Student: Which surface of the target does this nanobody cover?

Tutor: A patch made mostly of loops, with both aromatic and small polar residues, on a type 11 methyltransferase from Cytophagales. The structures are modelled, and every effect on binding is an estimate that no experiment has tested.

Student: The target is: MEISKAAELIRFNFPDEIQLWADLGCGSGTFTYALATHLSANSTIYAMDLTSNQLVDSYANVSIEFIQSDFTSGIQLLPELHGVLMANSLHFMEDKRVFLSQLKMKLTSGRRQLLLVEYDTDNGNAWVPFPVSYSSLQKLMAIVGCIKLEKIGEMPSAYQGSMYAALISF

The starting nanobody is: EVQLQASGGGLVQPGGSLRLSCAASGITFSTYFMSWYRQAPGKQREVVATISGRGTTWYQDSVEGRFTISRDMAKNTVYLQMNSLKPEDTAVYFCNAKDESDLDLQYWGQGTQVTVSS

Predicted starting complex, target first:
């Protein structure tokens, strides 16, 4: 996926202030860079992945700090955040409730936002072991608790059906 | 340019073993799922085994316990060790790479024939 397509998928009315965000499970950085195009200049993205990668340290005037860690435990290494991005990474967690509750506690500044990109299916496979459709996300967030959940984008996927982007405010 | 070069196929008797190799170039190996697929004559291509960038493995039920997927990050190569081979394992085997963040972004190697026959 091109960075421009990823940026359109996750577009919303981002705050104008300097932001601290994390990208948990950043992979090759496509969505890290997409997020950077939306954040105010001099904002910082903490990009976390278990495997090493070569991300640039600045994109679209946003600083990118790569942290090699398992995000399920490594979230404790991060400062207080305004937002978190999880693009195609929540579906690796079987027990999402505990993790999302921990993540909610880390979001203590600003609008306290979680931005998710996932496949809109509940049928798991080798690559998407613990999927979360948008309807299942609604049920999950009713249990975890949030102020607002909205689908902010969707796009077809040649791999499987469609992808959605969801914005969660705590 | 991304290239996946599969090799190691051949003819083997039932109960025998083969090791397939897939050398990859042009991708960041640690951020891709590497998979082996197979296609028997007249059948659809099916995934046999997958290994993630972090090393987590998955196997199709019919090969679990007999096949082992592994990788060498320094050589950018993924392997499929196939033990206790059966006639129903006869197929063309393909390696595949899928971006972990975008499963639409994928690459295929050319196939290597595996034939299990007495």
């Amino acid at each position: 996926m091109e960075i421009s397509k990823a940026a359109e998928l996750i577009r919303f009315n981002f705050p104008d202030e300097i932001q601290l965000w994390a990208d948990l499970g950043c992979g090759s950085g496509t969505f890290t860079y997409a997020l950077a195009t939306h954040l105010s200049a001099n904002s910082t993205i903490y990009a976390m992945d278990l495997t090493s990668n070569q991300l640039v340290d600045s994109y679209a005037n946003v600083s990118i700090e790569f942290i090699q860690s398992d995000f399920t435990s490594g979230i404790q290494l991060l400062p207080e955040l305004h937002g978190v991005l999880m693009a195609n990474s929540l579906h690796f967690m079987e027990d999402k409730r505990v993790f999302l509750s921990q993540l909610k506690m880390k979001l203590t500044s600003g609008r306290r936002q979680l931005l998710l990109v996932e496949y809109d299916t509940d049928n798991g496979n080798a690559w998407v072991p613990f999927p979360v459709s948008y309807s299942s996300l609604q049920k999950l967030m009713a249990i975890v608790g949030c102020i607002k959940l909205e689908k902010i984008g969707e796009m077809p996927s040649a791999y499987q059906g469609s992808m959605y982007a969801a914005l969660i405010s705590f | 340019e991304v290239q996946l070069q599969a090799s190691g196929g051949g003819l083997v008797q039932p109960g025998g073993s083969l090791r397939l190799s897939c050398a990859a170039s042009g991708i960041t190996f640690s951020t891709y799922f590497m998979s082996w697929y197979r296609q028997a004559p007249g059948k659809q291509r099916e995934v046999v085994a997958t290994i993630s960038g972090r090393g987590t493995t998955w196997y199709q039920d019919s090969v679990e316990g007999r096949f082992t997927i592994s990788r060498d990050m320094a050589k950018n190569t993924v392997y499929l060790q196939m033990n206790s081979l059966k006639p129903e394992d006869t197929a063309v085997y393909f390696c595949n790479a899928k971006d972990e963040s975008d499963l639409d972004l994928q690459y295929w190697g050319q196939g290597t024939q595996v034939t299990v026959s007495s």

Numbering runs sequentially along each chain, with no antibody scheme. The first step makes T28H and D104V in the binder. T28 grazes target N53, while D104, in CDR3, hydrogen-bonds to target S157 and the backbone of A158 and Y159. Does this variant bind better?

Tutor: No, it is predicted to be far worse, and it is dropped. With no reliable pose, its contacts are unknown. Valine cannot make aspartate's hydrogen bonds, a plausible cause, but the edits are not separated.

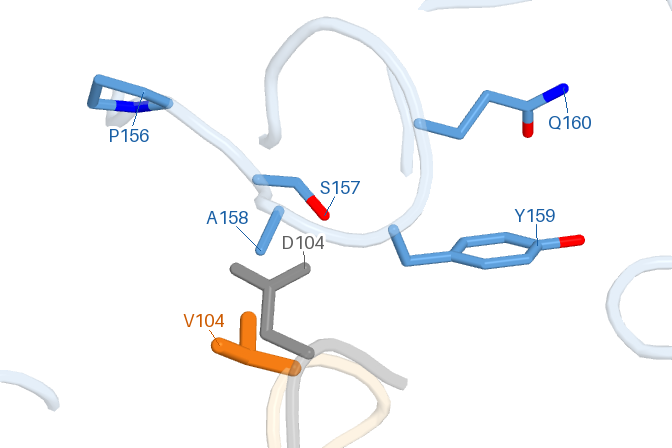
Binder D104V beside target S157, A158 and Y159, with the old side chain gray, the new one orange and target residues blue. Here and below, any dashes link polar atoms that lie close in one sampled model; the text counts only contacts that most of the models share.

Student: Binder E100, in CDR3, only brushes target N88. Is E100Y predicted to be the better binder?

Tutor: No, predicted comparable, so E100 stays. The tyrosine lies against target G27, D49 and F92 and hydrogen-bonds to D49. The contacts don't explain why this brings no gain.

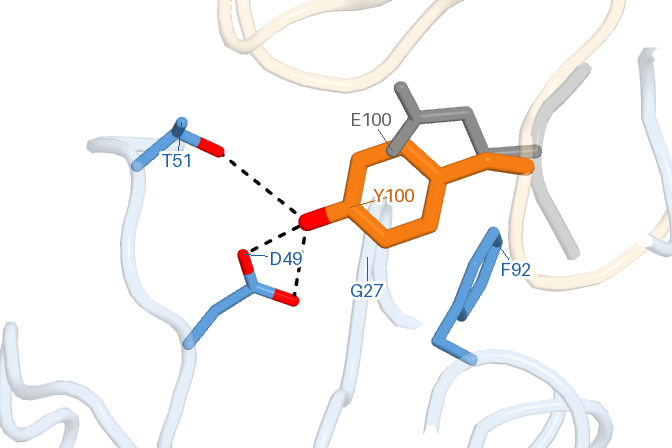
Binder E100Y among target G27, D49 and F92.

Student: Binder F33, in CDR1, rests against target F92 and W127, and D104 holds the target's S157 loop. Does F33I with D104L hurt or help?

Tutor: It hurts predicted binding badly, and neither edit is kept. No dependable pose emerges. Losing either the aromatic ring or the polar bonds could be responsible.

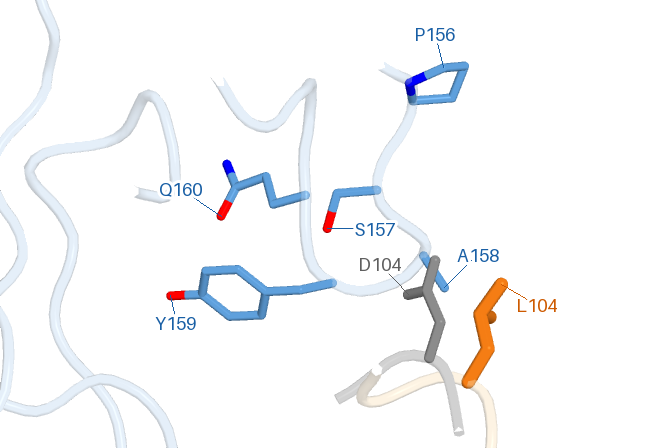
Binder D104L near target S157, A158 and Y159.

Student: Binder W58, in CDR2, touches target A126, and L103, in CDR3, nestles among target Y119, W127 and Y159. How would you rate W58Y with L103F?

Tutor: Very harmful, most likely, so the working design stands. The binder cannot be placed with confidence. Phenylalanine may crowd that aromatic cluster, though this pair cannot establish it.

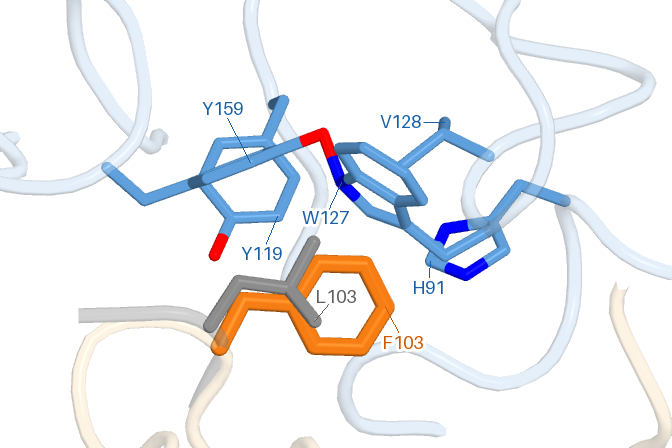
Binder L103F among target Y119, W127 and Y159.

Student: The backbone of binder S101, in CDR3, hydrogen-bonds to target N88. Could S101N weaken the interaction?

Tutor: Unlikely; it is expected to strengthen it, and it enters the working design. The bond to N88 remains, and asparagine adds hydrogen bonds to the target backbone at G25 and A87. Its longer amide side chain probably reaches groups that serine cannot.

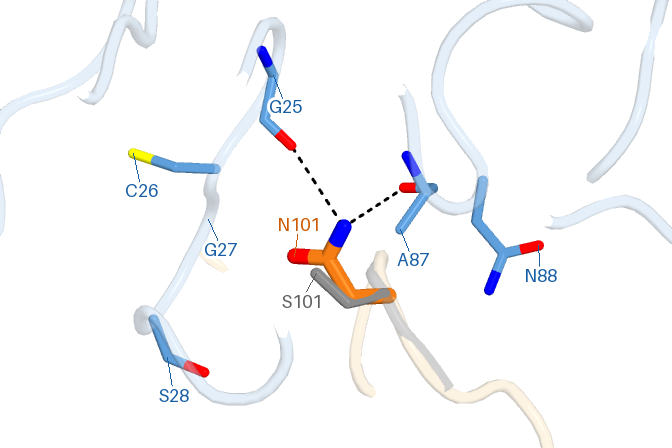
Binder S101N beside target G25, A87 and N88.

Student: W58M and L103D replace the binder residues touching target A126 and the aromatic cluster. Which binds more strongly, this variant or the working design?

Tutor: The working design, by a wide predicted margin, so it stays. The variant has no trustworthy pose. Burying a charge among aromatic rings would probably be costly, although methionine may contribute.

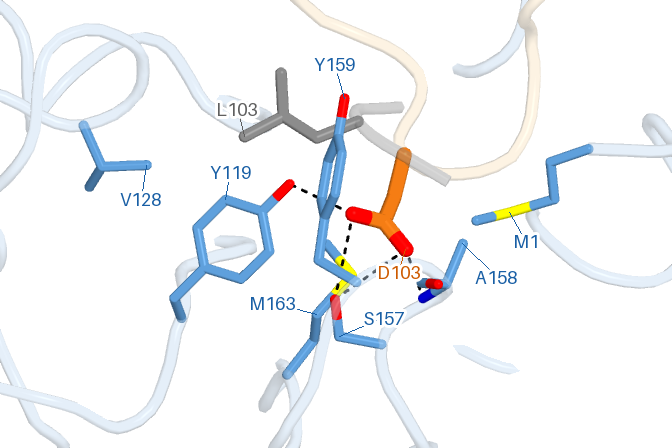
Binder L103D near target Y119, V128 and Y159.

Student: Binder S35, in CDR1, hydrogen-bonds to target W127. Does the nanobody bind better with S35D?

Tutor: Yes, better in the prediction, and the edit is kept. Aspartate retains the hydrogen bond and also presses against W127, as binder T50 now does. A carboxylate may be a better partner for the tryptophan's ring NH.

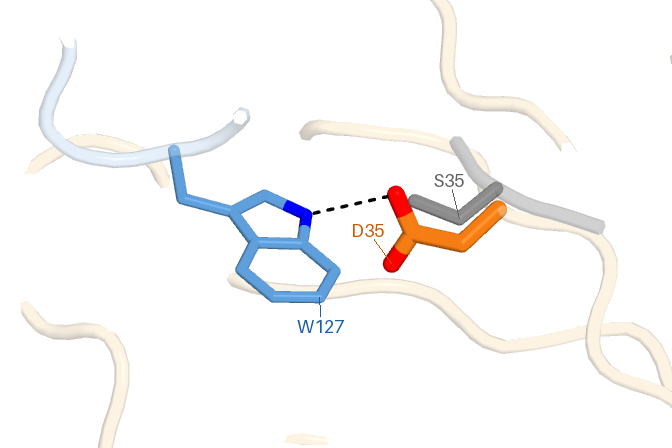
Binder S35D beside target W127.

Student: So T50, in CDR2, now meets target W127, as L103 does. Is T50P with L103V predicted to be the better binder?

Tutor: No, predicted comparable, and neither is adopted. Proline still touches W127. Valine loses that contact but keeps target Y119 and Y159, suggesting that a smaller aliphatic residue is tolerable, at least in this pairing.

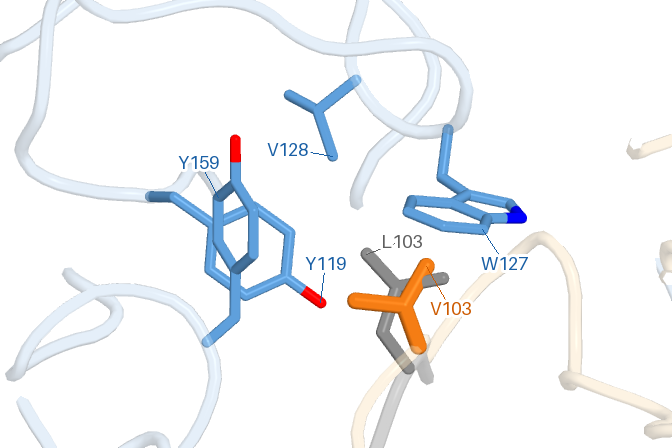
Binder L103V with target Y119, W127 and Y159.

Student: Does T50K, at that same contact with target W127, hurt or help?

Tutor: It hurts modelled binding severely and is discarded. Lysine touches target A126 as well as W127, so added contact is no guarantee of improvement. A long, charged side chain may fit poorly where compact threonine or proline can sit.

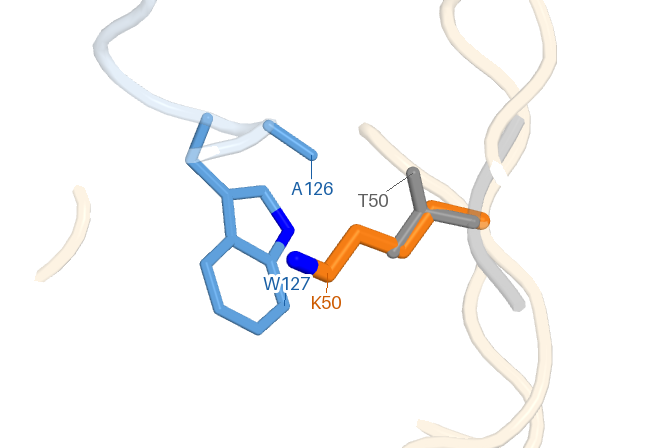
Binder T50K beside target A126 and W127.

Student: How would you rate F33L alone, replacing the binder ring that lies against target F92 and W127?

Tutor: Very harmful, most likely, so F33 remains. Leucine keeps W127 but loses F92, and binder T50 loses its contact with W127. The broad ring seems to bridge both target aromatics and support neighbouring packing.

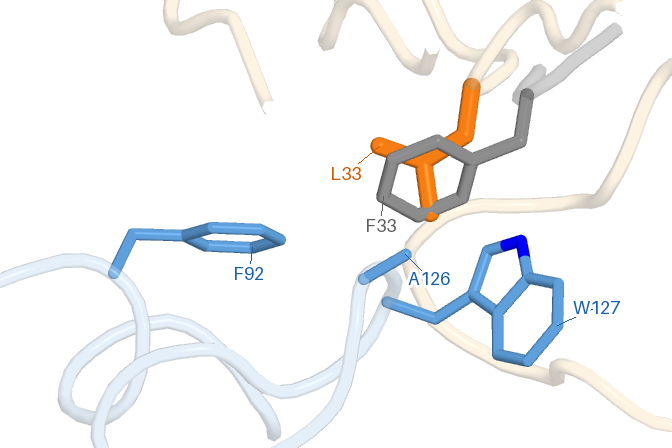
Binder F33L with target F92, A126 and W127.

Student: F33R with L103F alters that bridge and the binder's contact with target Y119, W127 and Y159. Could this weaken the interaction?

Tutor: Yes, it is predicted to weaken it greatly, and both edits are dropped. There is no convincing pose to inspect. Given F33L, losing the ring at 33 might be enough, but either edit could matter.

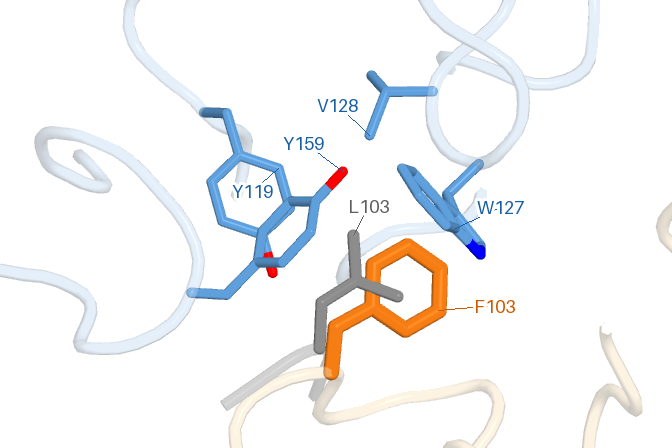
Binder L103F near target Y119, W127, V128 and Y159.

Student: Binder W58 touches target A126, while D99, in CDR3, hardly reaches target S28. How does W58F with D99E rank against the working design?

Tutor: The variant appears stronger in the prediction, and both edits carry forward. Phenylalanine keeps the A126 contact, and glutamate hydrogen-bonds to the side chain and backbone of S28. Binder T28 also settles against target N53, and N101 gains a bond to the backbone of target N88. Glutamate's extra reach is an appealing explanation, but neither edit is tested alone.

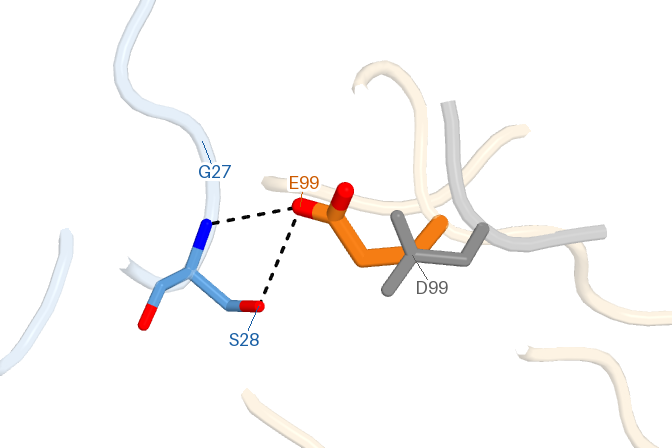
Binder D99E beside target G27 and S28.

Student: Binder D35 bonds to target W127, and L103 still sits in the aromatic cluster. Is binding better with D35N and L103F?

Tutor: No, it is computed to be far worse, so neither stays. Asparagine keeps the W127 contacts and phenylalanine adds target V128, but binder K98 loses its packing against target Y159, and D104 against target S157. The larger ring may displace its neighbours, though losing the charge at 35 could also count.

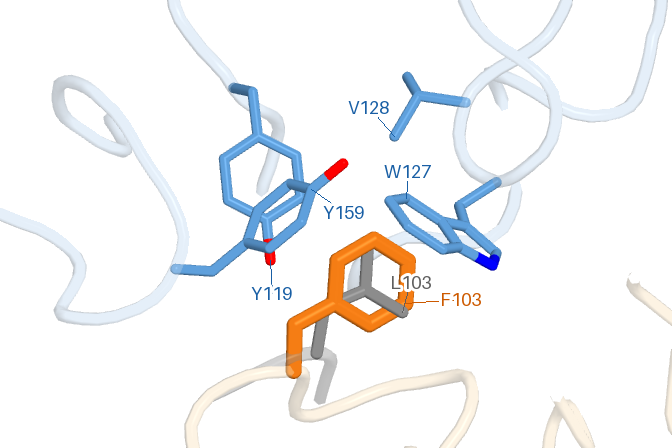
Binder L103F amid target Y119, W127, V128 and Y159.

Student: Binder R54, in CDR2, leans on target L50, and E100 skims target N88 and F92. Is R54V with E100T predicted to be the better binder?

Tutor: Yes, predicted better, and it becomes the working design. Valine keeps L50, threonine rests against F92, and binder S30 gains a hydrogen bond to target S52. Compact, uncharged residues plausibly suit these hydrophobic partners, though the credit cannot be divided.

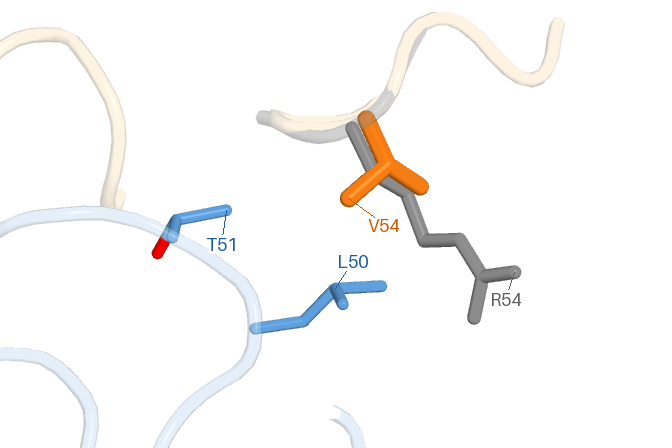
Binder R54V beside target L50 and T51.

Student: In CDR3, E99 bonds to target S28, and L105 lightly touches target M1. Does E99G with L105P hurt or help?

Tutor: It hurts predicted binding greatly and is set aside. Neither new residue holds a steady contact, and the pose shifts. Some contacts form elsewhere, but binder T31 leaves target G27 and T100 leaves target F92. Besides removing the S28 bonds, introducing flexible glycine and rigid proline may reshape the loop.

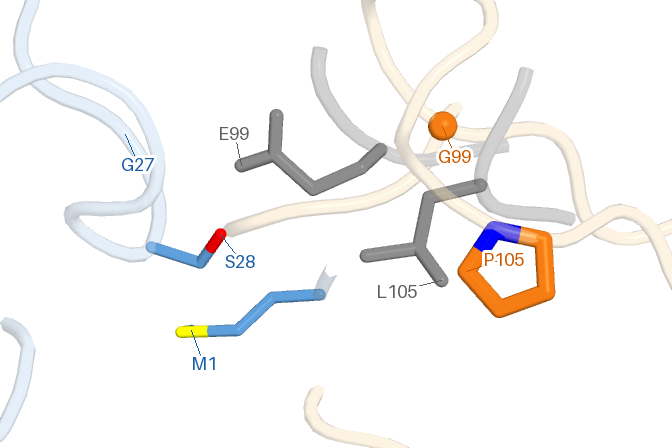
Binder E99G and L105P with target M1, G27 and S28.

Student: Binder Y32, in CDR1, has no stable target contact, and L105 only grazes target M1. How would you rate Y32K with L105G?

Tutor: Very harmful, most likely, so the working design is unchanged. Lysine just brushes target S28, and glycine M1. Elsewhere, binder V54 loses target L50, while S30 and E99 lose some hydrogen bonding to target S52 and S28. One or both original residues may brace the binding loops.

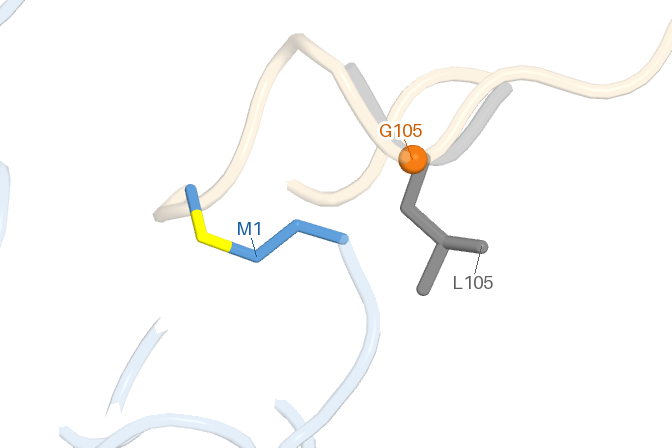
Binder L105G near target M1.

Student: Binder D104 still bonds to target S157 and the backbone of A158 and Y159. Could D104L alone weaken the interaction?

Tutor: Yes, it is expected to weaken it sharply, and it is rejected. Leucine merely touches A158, with those bonds gone, and binder S30 loses a bond to target S52. This target loop apparently needs a hydrogen-bond acceptor, which also fits the earlier pairs containing D104V and D104L.

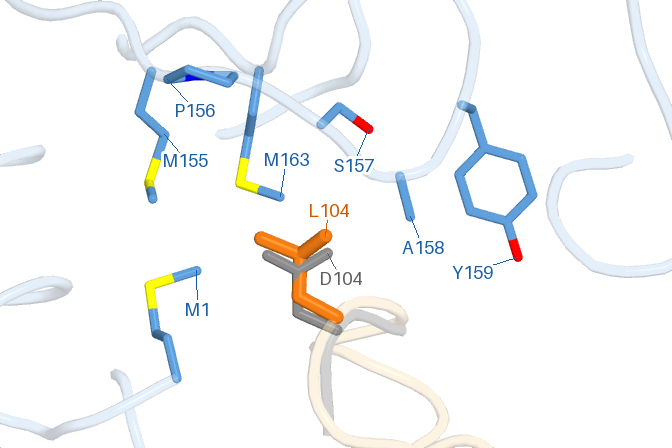
Binder D104L beside target S157, A158 and Y159.

Student: Which design is best overall?

Tutor: The one carrying S35D, R54V, W58F, D99E, E100T and S101N. It is predicted to bind far better than the start, with a confidently modelled interface.

Its sequence is: EVQLQASGGGLVQPGGSLRLSCAASGITFSTYFMDWYRQAPGKQREVVATISGVGTTFYQDSVEGRFTISRDMAKNTVYLQMNSLKPEDTAVYFCNAKETNDLDLQYWGQGTQVTVSS

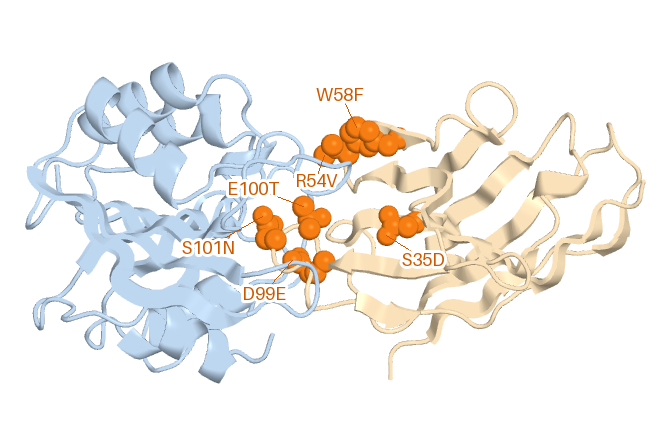
The whole final complex, with the target pale blue, the binder pale orange and side chains that differ from the start as orange spheres.

Student: What does this target want from a binder?

Tutor: The predictions favor surrounding target W127 with binder F33, D35, Y37, V47, T50, K98 and L103. Within that group, they favor an aromatic ring at 33 that also reaches target F92, aspartate at 35, a compact residue at 50 and a modest aliphatic one at 103.

Around that core, they favor polar side chains that reach the target's backbone: binder D104 at the S157 loop, N101 near G25 and N88, and E99 at S28. The support for E99 comes only from paired edits, as does that for binder F58, V54 and T100, which meet target A126, L50 and F92 respectively.

They argue against leucine at binder positions 33 and 104, and against lysine at 50. Less directly, they discourage phenylalanine or aspartate at 103, and glycine or proline in CDR3 at 99 or 105. Even residues that hardly meet the target deserve care, because they may hold the binding loops in shape.